# Minibinder edits against a Clostridium DUF86 protein

The target is a DUF86 domain-containing protein from Clostridium.

Target sequence: MSVDKNRINQDLKFICENIKKLEILNRLGEEAFLKDFKNVDSTKYLLRSSIEAVLDLSNYAVISNGWDMPENIEKTFKVLREKNIIRDFEFEEYMELVNLKDKLTFMYASIEDEFIFNELKKTIIKLKNIKKSLDNLK

Starting binder: MSLEEKERKEFLLFNYEFAYLEAALAIARLKDYKEFYKEAGDNEKNIKIIDKRIAEAEKEKEAILKAMEEVKKELA

Here is the predicted structure of the unmutated complex.
């Protein structure tokens, strides 16, 4: 089973590009961010799509290395931790991202705009940490 | 409803459409992984696990579709 480095690079590039867009939105500051609901909605999309790319890359890492298929996302991250692809604190960050993705999918309309701004800086940091660890899959 | 409320519901619908497409892509990727294990042979356990994950993803996609249909009714 060979690793398709193009797929890994595509997901990592997508995550990197989304982080740059999220940083622009974060630099607006809370007042300007909240003044236009399109900033909030763009952030929701960028966060969800970045997390999906992280999940895809994590699944691909397991499969491309010939490891057994984990039963769920949590066990996928446990395998990545056991194989030293991610560290313990990054496992916790992964689980927080999965919870956020579920909210962004099923609670999209009910999430407060201020919550999205408050999550923005914290999530950028999580995505950067995870991307740095996943860069080693190349 | 107000103009802003209508615009926000149109964005909500757009969000569900993207989420639906993302779910469909995730399912397609799991099906590709299933074929990969089939071609490798002797992977009955991994194939059963992937089938369970595909079934769970199909339920998630269906839930997104139902939410999307509700927003369409509100915009009609």
């Amino acid at each position: 089973m060979s690793v398709d480095k193009n797929r890994i690079n595509q997901d990592l590039k997508f995550i990197c590009e989304n982080i740059k867009k999220l940083e622009i939105l974060n630099r607006l500051g809370e007042e300007a961010f909240l003044k236009d609901f399109k900033n909030v909605d763009s952030t929701k999309y960028l966060l969800r799509s970045s997390i999906e790319a992280v999940l895809d890359l994590s699944n691909y890492a397991v499969i491309s290395n010939g490891w057994d298929m984990p039963e769920n996302i949590e066990k996928t991250f446990k395998v990545l931790r056991e194989k030293n692809i991610i560290r313990d604190f990054e496992f916790e960050e992964y689980m927080e991202l999965v919870n956020l993705k579920d909210k962004l999918t099923f609670m999209y309309a009910s999430i407060e705009d201020e919550f999205i701004f408050n999550e923005l800086k914290k999530t950028i940091i999580k995505l950067k940490n995870i991307k740095k660890s996943l860069d080693n899959l190349k | 409803m107000s103009l802003e409320e209508k615009e926000r519901k149109e964005f909500l619908l757009f969000n569900y459409e993207f989420a639906y497409l993302e779910a469909a892509l995730a399912i397609a990727r799991l099906k590709d992984y299933k074929e990969f294990y089939k071609e490798a042979g002797d992977n009955e356990k991994n194939i059963k696990i992937i089938d369970k994950r595909i079934a769970e993803a199909e339920k998630e996609k269906e839930a997104i579709l139902k939410a999307m249909e509700e927003v369409k009714k509100e915009l009609a």

All structures and outcomes described here come from computation, and none has been measured in the laboratory.

## Helix 1 near target Phe37

The opening step combines Phe11Tyr and Asn15Glu, in the binder's first helix, with Asn46Asp in its second, and is predicted to weaken binding greatly. Phe11 lies against target Phe37, Lys38 and Asp41, whereas tyrosine keeps only Phe37. Glu15 trades a hydrogen bond with target Arg48 for one with Tyr108, and Asp46 puts a negative charge beside target Asp68. Any of these could contribute.

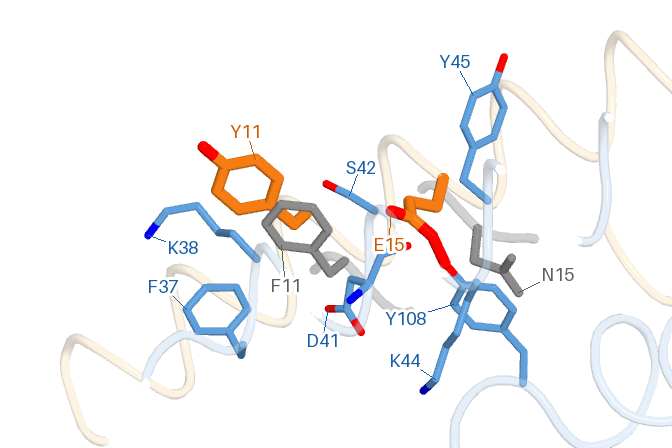
Asn15Glu and Phe11Tyr near target Phe37, Asp41 and Tyr108, with old side chains in gray, new ones in orange and target residues in blue. Dashes in these pictures mark polar contacts in a single prediction; a bond that most other predictions lack is treated as absent in the text.

With Glu7His, Phe11Asn and Asn46Val, predicted affinity is much lower than for the unchanged parent sequence. His7 still touches target Phe37, but the small, polar Asn11 reaches only target Asp41. Val46 cannot make the side-chain hydrogen bonds that tie asparagine to target Asp68 and the Met69 backbone. Losses at both sites probably matter.

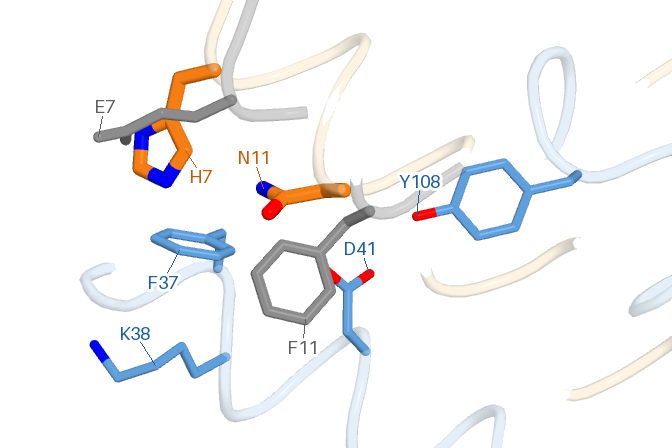
Phe11Asn and Glu7His beside target Phe37, Lys38 and Asp41.

Arg8Ile, on its own, underperforms in silico. The arginine rests against target Phe37 and forms a salt bridge with Asp113, while the shorter, uncharged isoleucine makes no lasting contact. Binder Glu7 also loses touch with target Phe37. This suggests that the position needs reach, positive charge or both.

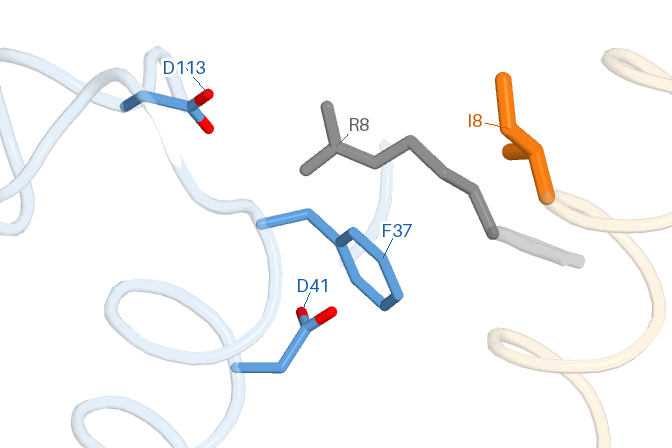
Arg8Ile with target Phe37, Asp41 and Asp113.

## The target loop around Met69

Arg53Glu, in helix 2, makes the design far less likely to bind, by the model. Arg53 hydrogen bonds to target Asn59 and the Pro70 backbone and lies along Met69 and Glu71. Glutamate gives these up for contact with target Ile73, including a backbone hydrogen bond, and binder Glu60 loses its salt bridge to target Lys101. An acid probably fits poorly beside this already acidic loop.

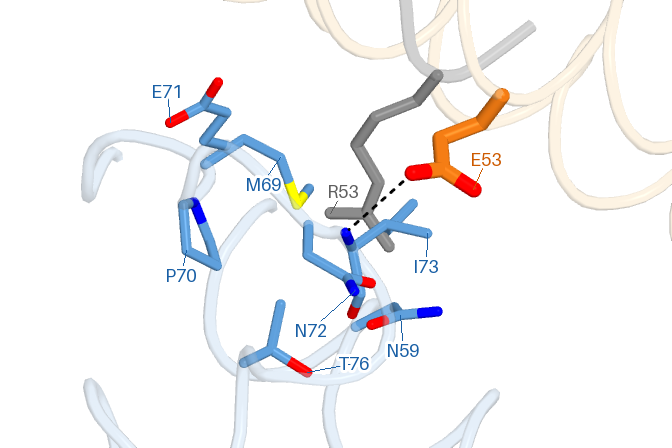
Arg53Glu among target Asn59, Met69, Pro70, Glu71 and Ile73.

Tyr37Trp, in helix 1, leaves predicted binding about the same. Either ring covers target Ile63 and Met69, although tryptophan lacks tyrosine's hydrogen bond to the target's Trp67 backbone, and binder Asn46 loses contact with target Asp68. Hydrophobic cover seems to be the main job here. The parent sequence keeps Tyr37.

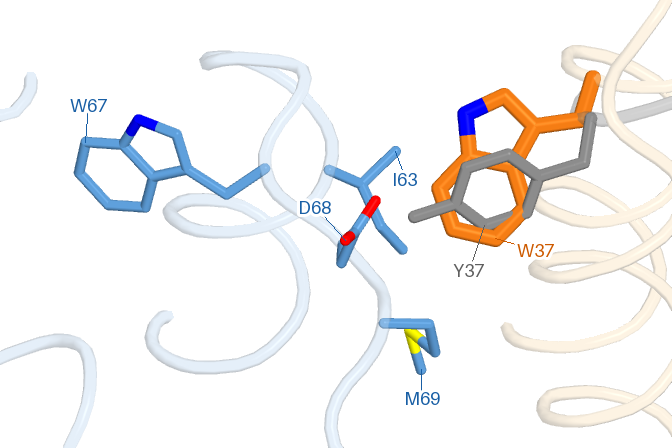
Tyr37Trp next to target Ile63, Trp67 and Met69.

Arg53Trp is predicted to strengthen binding. The indole keeps a hydrogen bond to the target's Pro70 backbone and spreads across Asn59, Met69, Glu71, Asn72 and Ile73. Farther away, binder Arg8 and Asn15 engage target Asp41, and binder Tyr16 meets target Tyr108. Taken with the glutamate result, this suggests that the site rewards a broad side chain with a hydrogen-bond donor and does not require positive charge. Trp53 joins the parent sequence.

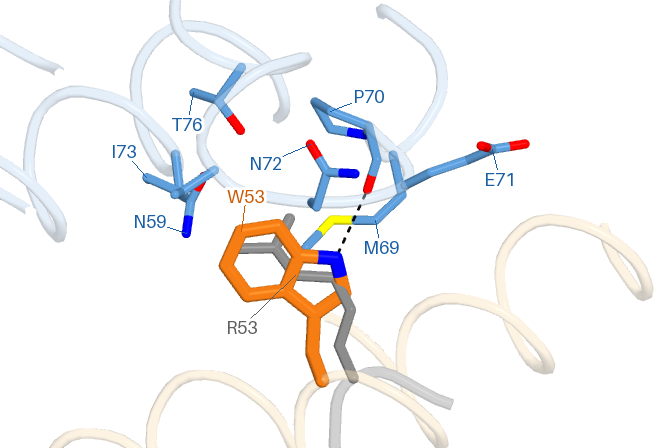
Arg53Trp alongside target Asn59, Met69, Pro70, Glu71, Asn72 and Ile73.

Together, Glu4Gln, Asn46Gly and Ile64Val are predicted to impair binding. Gln4, in helix 1, only grazes target Phe37, and the shorter Val64, in helix 2, hardly reaches target Thr105. Gly46 has no side chain to bond with target Asp68 or the Met69 backbone, and glycine also tends to destabilize helices. The step cannot separate these effects.

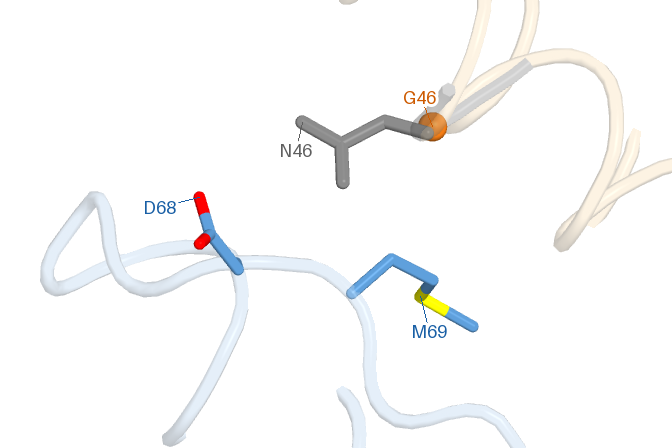
Asn46Gly beside target Asp68 and Met69.

## Helix 1 along target Asp41 and Arg48

Predicted affinity is essentially unchanged by Arg8Lys, which is not carried forward. Lysine stays against target Phe37 but lacks arginine's salt bridges to Asp41 and Asp113. It also avoids the close approach to target Lys44, and binder Glu7 gains a salt bridge with target Lys38. Arginine's particular pairings thus seem dispensable when a long, positive side chain remains.

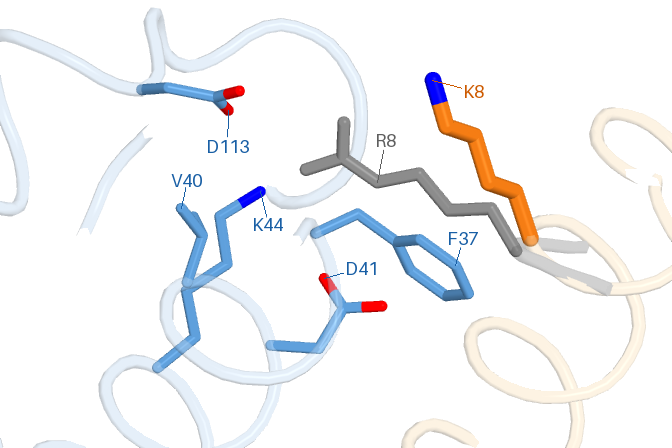
Arg8Lys near target Phe37, Asp41, Lys44 and Asp113.

The next step, Phe11Asn with Glu22Lys and Arg29Leu, underperforms by a wide margin in silico. Asn11 hydrogen bonds to target Asp41 but leaves Phe37. Lys22 abandons target Arg48 and Ser49 to pair with Asp56, the very residue whose salt bridge Leu29 gives up. The new polar contacts apparently fail to offset the lost packing and rearranged charges.

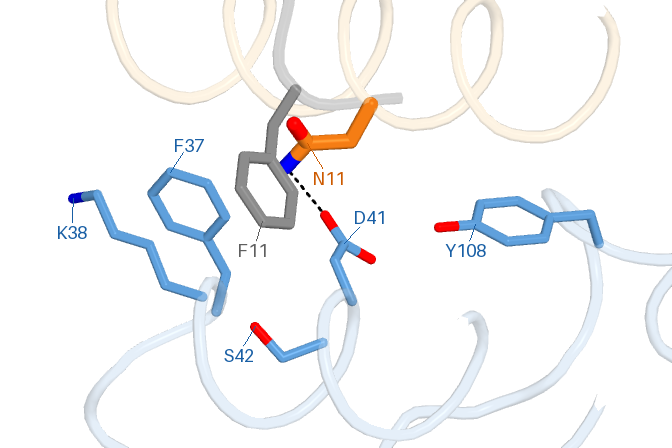
Phe11Asn with target Phe37, Lys38 and Asp41.

Glu22Asp makes no clear difference to modelled binding. The shorter acid loses the salt bridge to target Arg48 and the hydrogen bond to Ser49, and bonds with target Tyr45 instead. That salt bridge therefore looks replaceable, at least while the position stays acidic. Glu22 remains in the parent sequence.

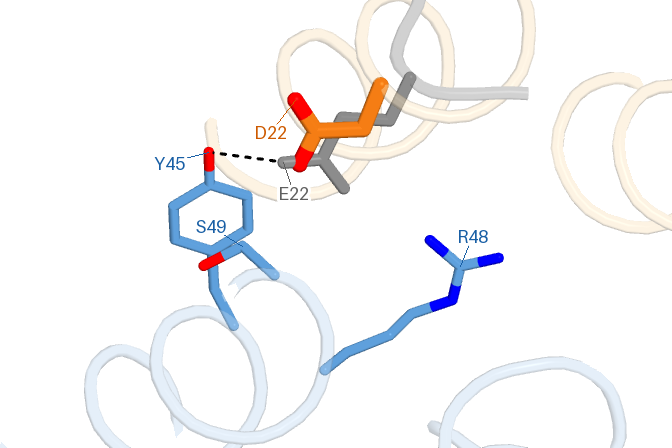
Glu22Asp among target Tyr45, Arg48 and Ser49.

Arg8Leu is predicted to weaken binding sharply. Leucine still touches target Phe37, but the salt bridges go, and binder Asn15 and Tyr16 loosen their hold on target Tyr108. Lysine also lacks those bridges yet is tolerated, while both aliphatic replacements fare worse. The likeliest reading is that positive charge near target Asp41 and Asp113 helps even without a direct pairing.

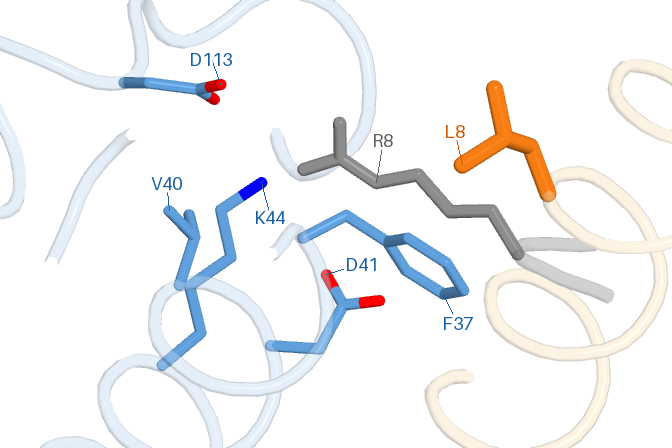
Arg8Leu near target Phe37, Asp41 and Asp113.

A design carrying Asn15Tyr, Ala19Lys and Phe36Met is much less likely to bind, by the model. Tyr15 gives up asparagine's hydrogen bonds to target Tyr108 and the Asp41 backbone, bonding with Arg48 and the Leu104 backbone instead. Lys19 reaches the target's Thr105 backbone, while Met36 keeps target Met1 and Ile63 and adds Tyr60. These plentiful contacts do not readily explain the result, though crowding target Arg48 with a ring and another positive charge may play a part.

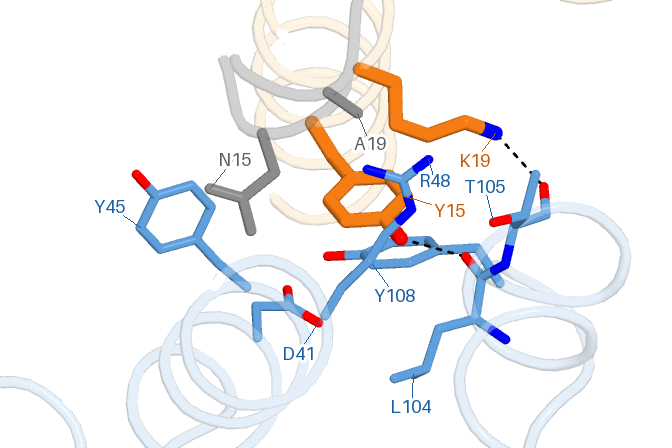
Asn15Tyr and Ala19Lys around target Arg48, Leu104, Thr105 and Tyr108.

## Around target Ile63 and Asp68

Asn15Gln, Phe18Leu and Tyr33Arg, all in helix 1, give a far lower predicted affinity. Gln15 leaves target Asp41 and Tyr108 for Tyr45, which Leu18 still touches as phenylalanine did. Arg33 replaces a hydrogen bond to target Arg7 with a like charge beside it, and loses target Tyr60. Repulsion is a plausible cause, but so is the change at position 15.

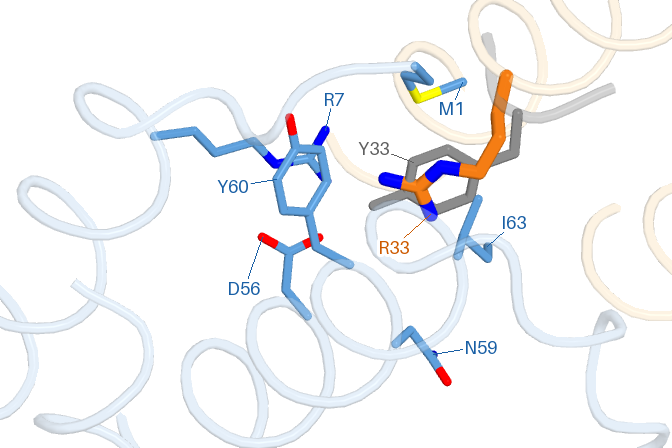
Tyr33Arg near target Arg7, Tyr60 and Ile63.

Asn46Asp, now tested alone, is predicted to impair binding severely. Aspartate is close to asparagine in shape and still touches target Met69, but the hydrogen bonds to Asp68 and the Met69 backbone disappear. Binder Tyr37 also loses its bond to the target's Trp67 backbone. Replacing an amide donor with a negative charge probably suits this acidic loop poorly, which may explain part of the opening step too.

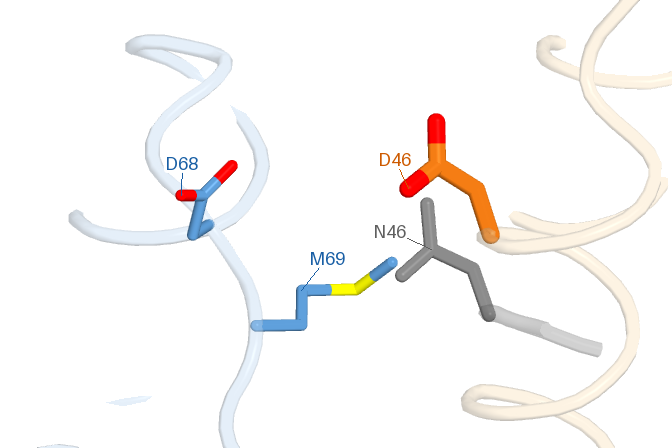
Asn46Asp beside target Asp68 and Met69.

The combination of Phe11Ile, Tyr33Asp and Lys38Glu outperforms the parent sequence in silico. Ile11 keeps a hydrophobic surface against target Phe37 and Asp41 and also reaches target Lys38. Asp33 forms a salt bridge with target Arg7 and retains Tyr60 and Ile63, despite sitting near Asp56. Binder position 38 has no stable target contact before or after. Elsewhere, binder Glu7 pairs with target Lys38, and binder Glu35 and Phe36 add contacts at the target's N-terminus. No edit can be credited individually, and all three enter the parent sequence.

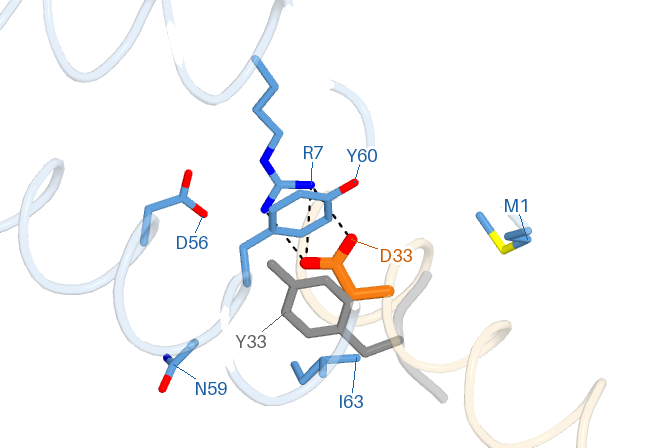
Tyr33Asp among target Arg7, Asp56, Tyr60 and Ile63.

Predicted affinity is lower with Ala24Ser, Asn46Ser and Ile50Ala. Position 24, in helix 1, stays clear of the target. In helix 2, Ser46 keeps the hydrogen bond to the target's Met69 backbone but loses Asp68, and Ala50 meets target Met69 with much less surface than isoleucine. A looser grip on the loop is a reasonable explanation.

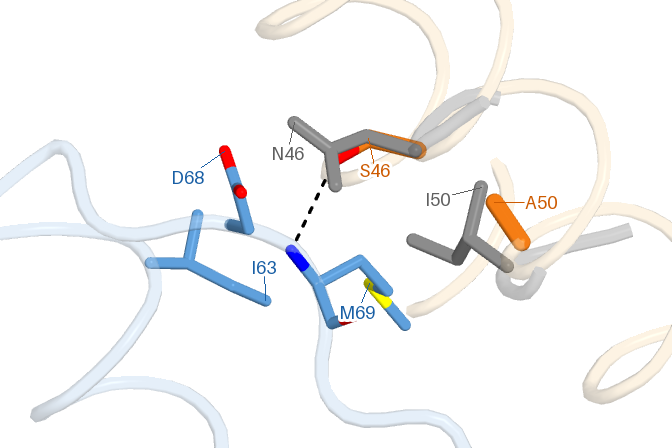
Asn46Ser and Ile50Ala next to target Asp68 and Met69.

## The two ends of helix 1

Leu12Glu performs about as well in silico as the parent sequence and is not adopted. Glutamate remains against target Tyr108 but loses Ala109, while binder Asn15 swaps its hydrogen bond with the target's Asp41 backbone for one with Arg48. The position does not appear to need a hydrophobic residue.

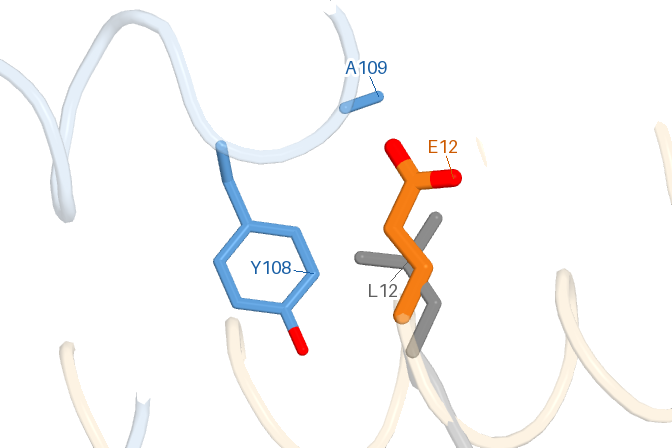
Leu12Glu beside target Tyr108 and Ala109.

Ser2Thr has no appreciable effect on predicted binding. Neither side chain makes a lasting target contact from the binder's N-terminal loop, so the extra methyl group has little to act on. Ser2 stays.

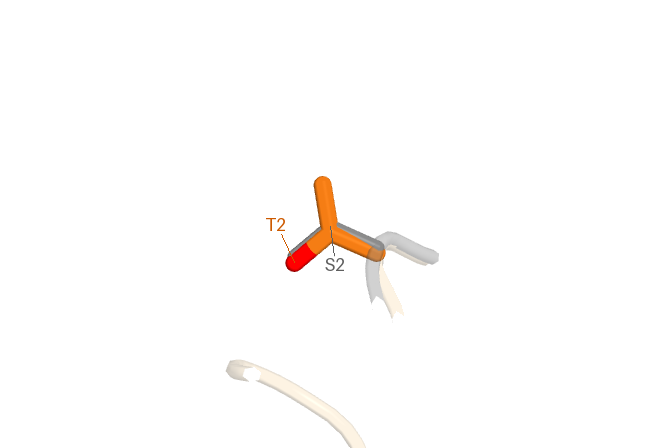
Ser2Thr, with no target residue close enough to be drawn.

Glu39Ile, at the far end of helix 1, is predicted to weaken binding substantially. Both side chains touch target Met1, but only glutamate hydrogen bonds to its backbone. Distant links also vanish, from binder Glu7, Asn15 and Glu22 to target Lys38, Asp41 and Ser49, respectively. Glu39 may help position the whole helix, although the local change alone hardly explains so large an effect.

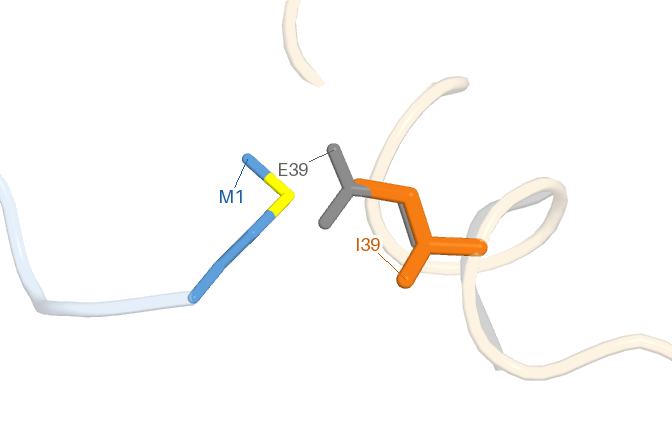
Glu39Ile next to target Met1.

## The resulting interface

The best design carries Phe11Ile, Tyr33Asp, Lys38Glu and Arg53Trp. It far outperforms the starting binder in silico, and its interface is predicted with confidence.

Final binder: MSLEEKERKEILLFNYEFAYLEAALAIARLKDDKEFYEEAGDNEKNIKIIDKWIAEAEKEKEAILKAMEEVKKELA

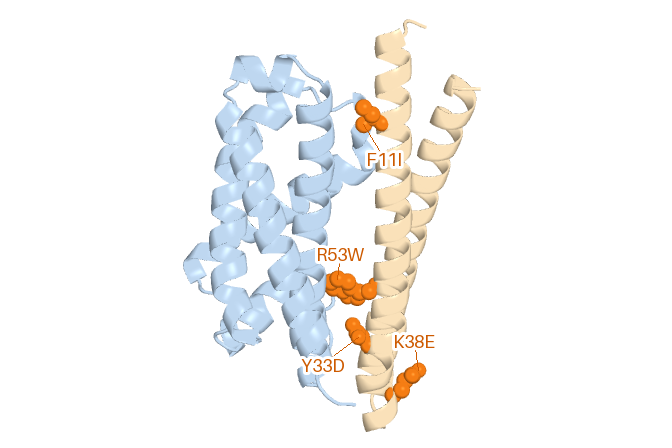
The whole final complex, with the target in pale blue, the binder in pale orange and side chains that differ from the start as orange spheres.

At the target's Met69 loop, the predictions favor tryptophan at binder position 53 and asparagine at 46, both able to donate hydrogen bonds. An acid at either position is strongly disfavored. Hydrophobic cover comes from binder Ile49, Ile50 and an aromatic residue at 37, where tyrosine and tryptophan do about equally well.

Near target Phe37 and Asp41, the predictions favor a long, positive side chain at binder position 8 over an aliphatic one. Position 11 appears to suit a hydrophobic residue and 15 an asparagine, although both were changed only alongside other edits. Binder positions 2 and 12 tolerate the replacements tried, and 22 accepts either acid.

Toward the target's N-terminus, the favored design sets binder Asp33 against target Arg7, Arg29 against target Asp56 and Glu39 against target Met1. Of these, only Glu39 is supported by an isolated edit. Overall, the predictions favor broad packing with well-placed polar groups, and argue against adding acids beside the target's acidic loop or shrinking the side chains that hold it.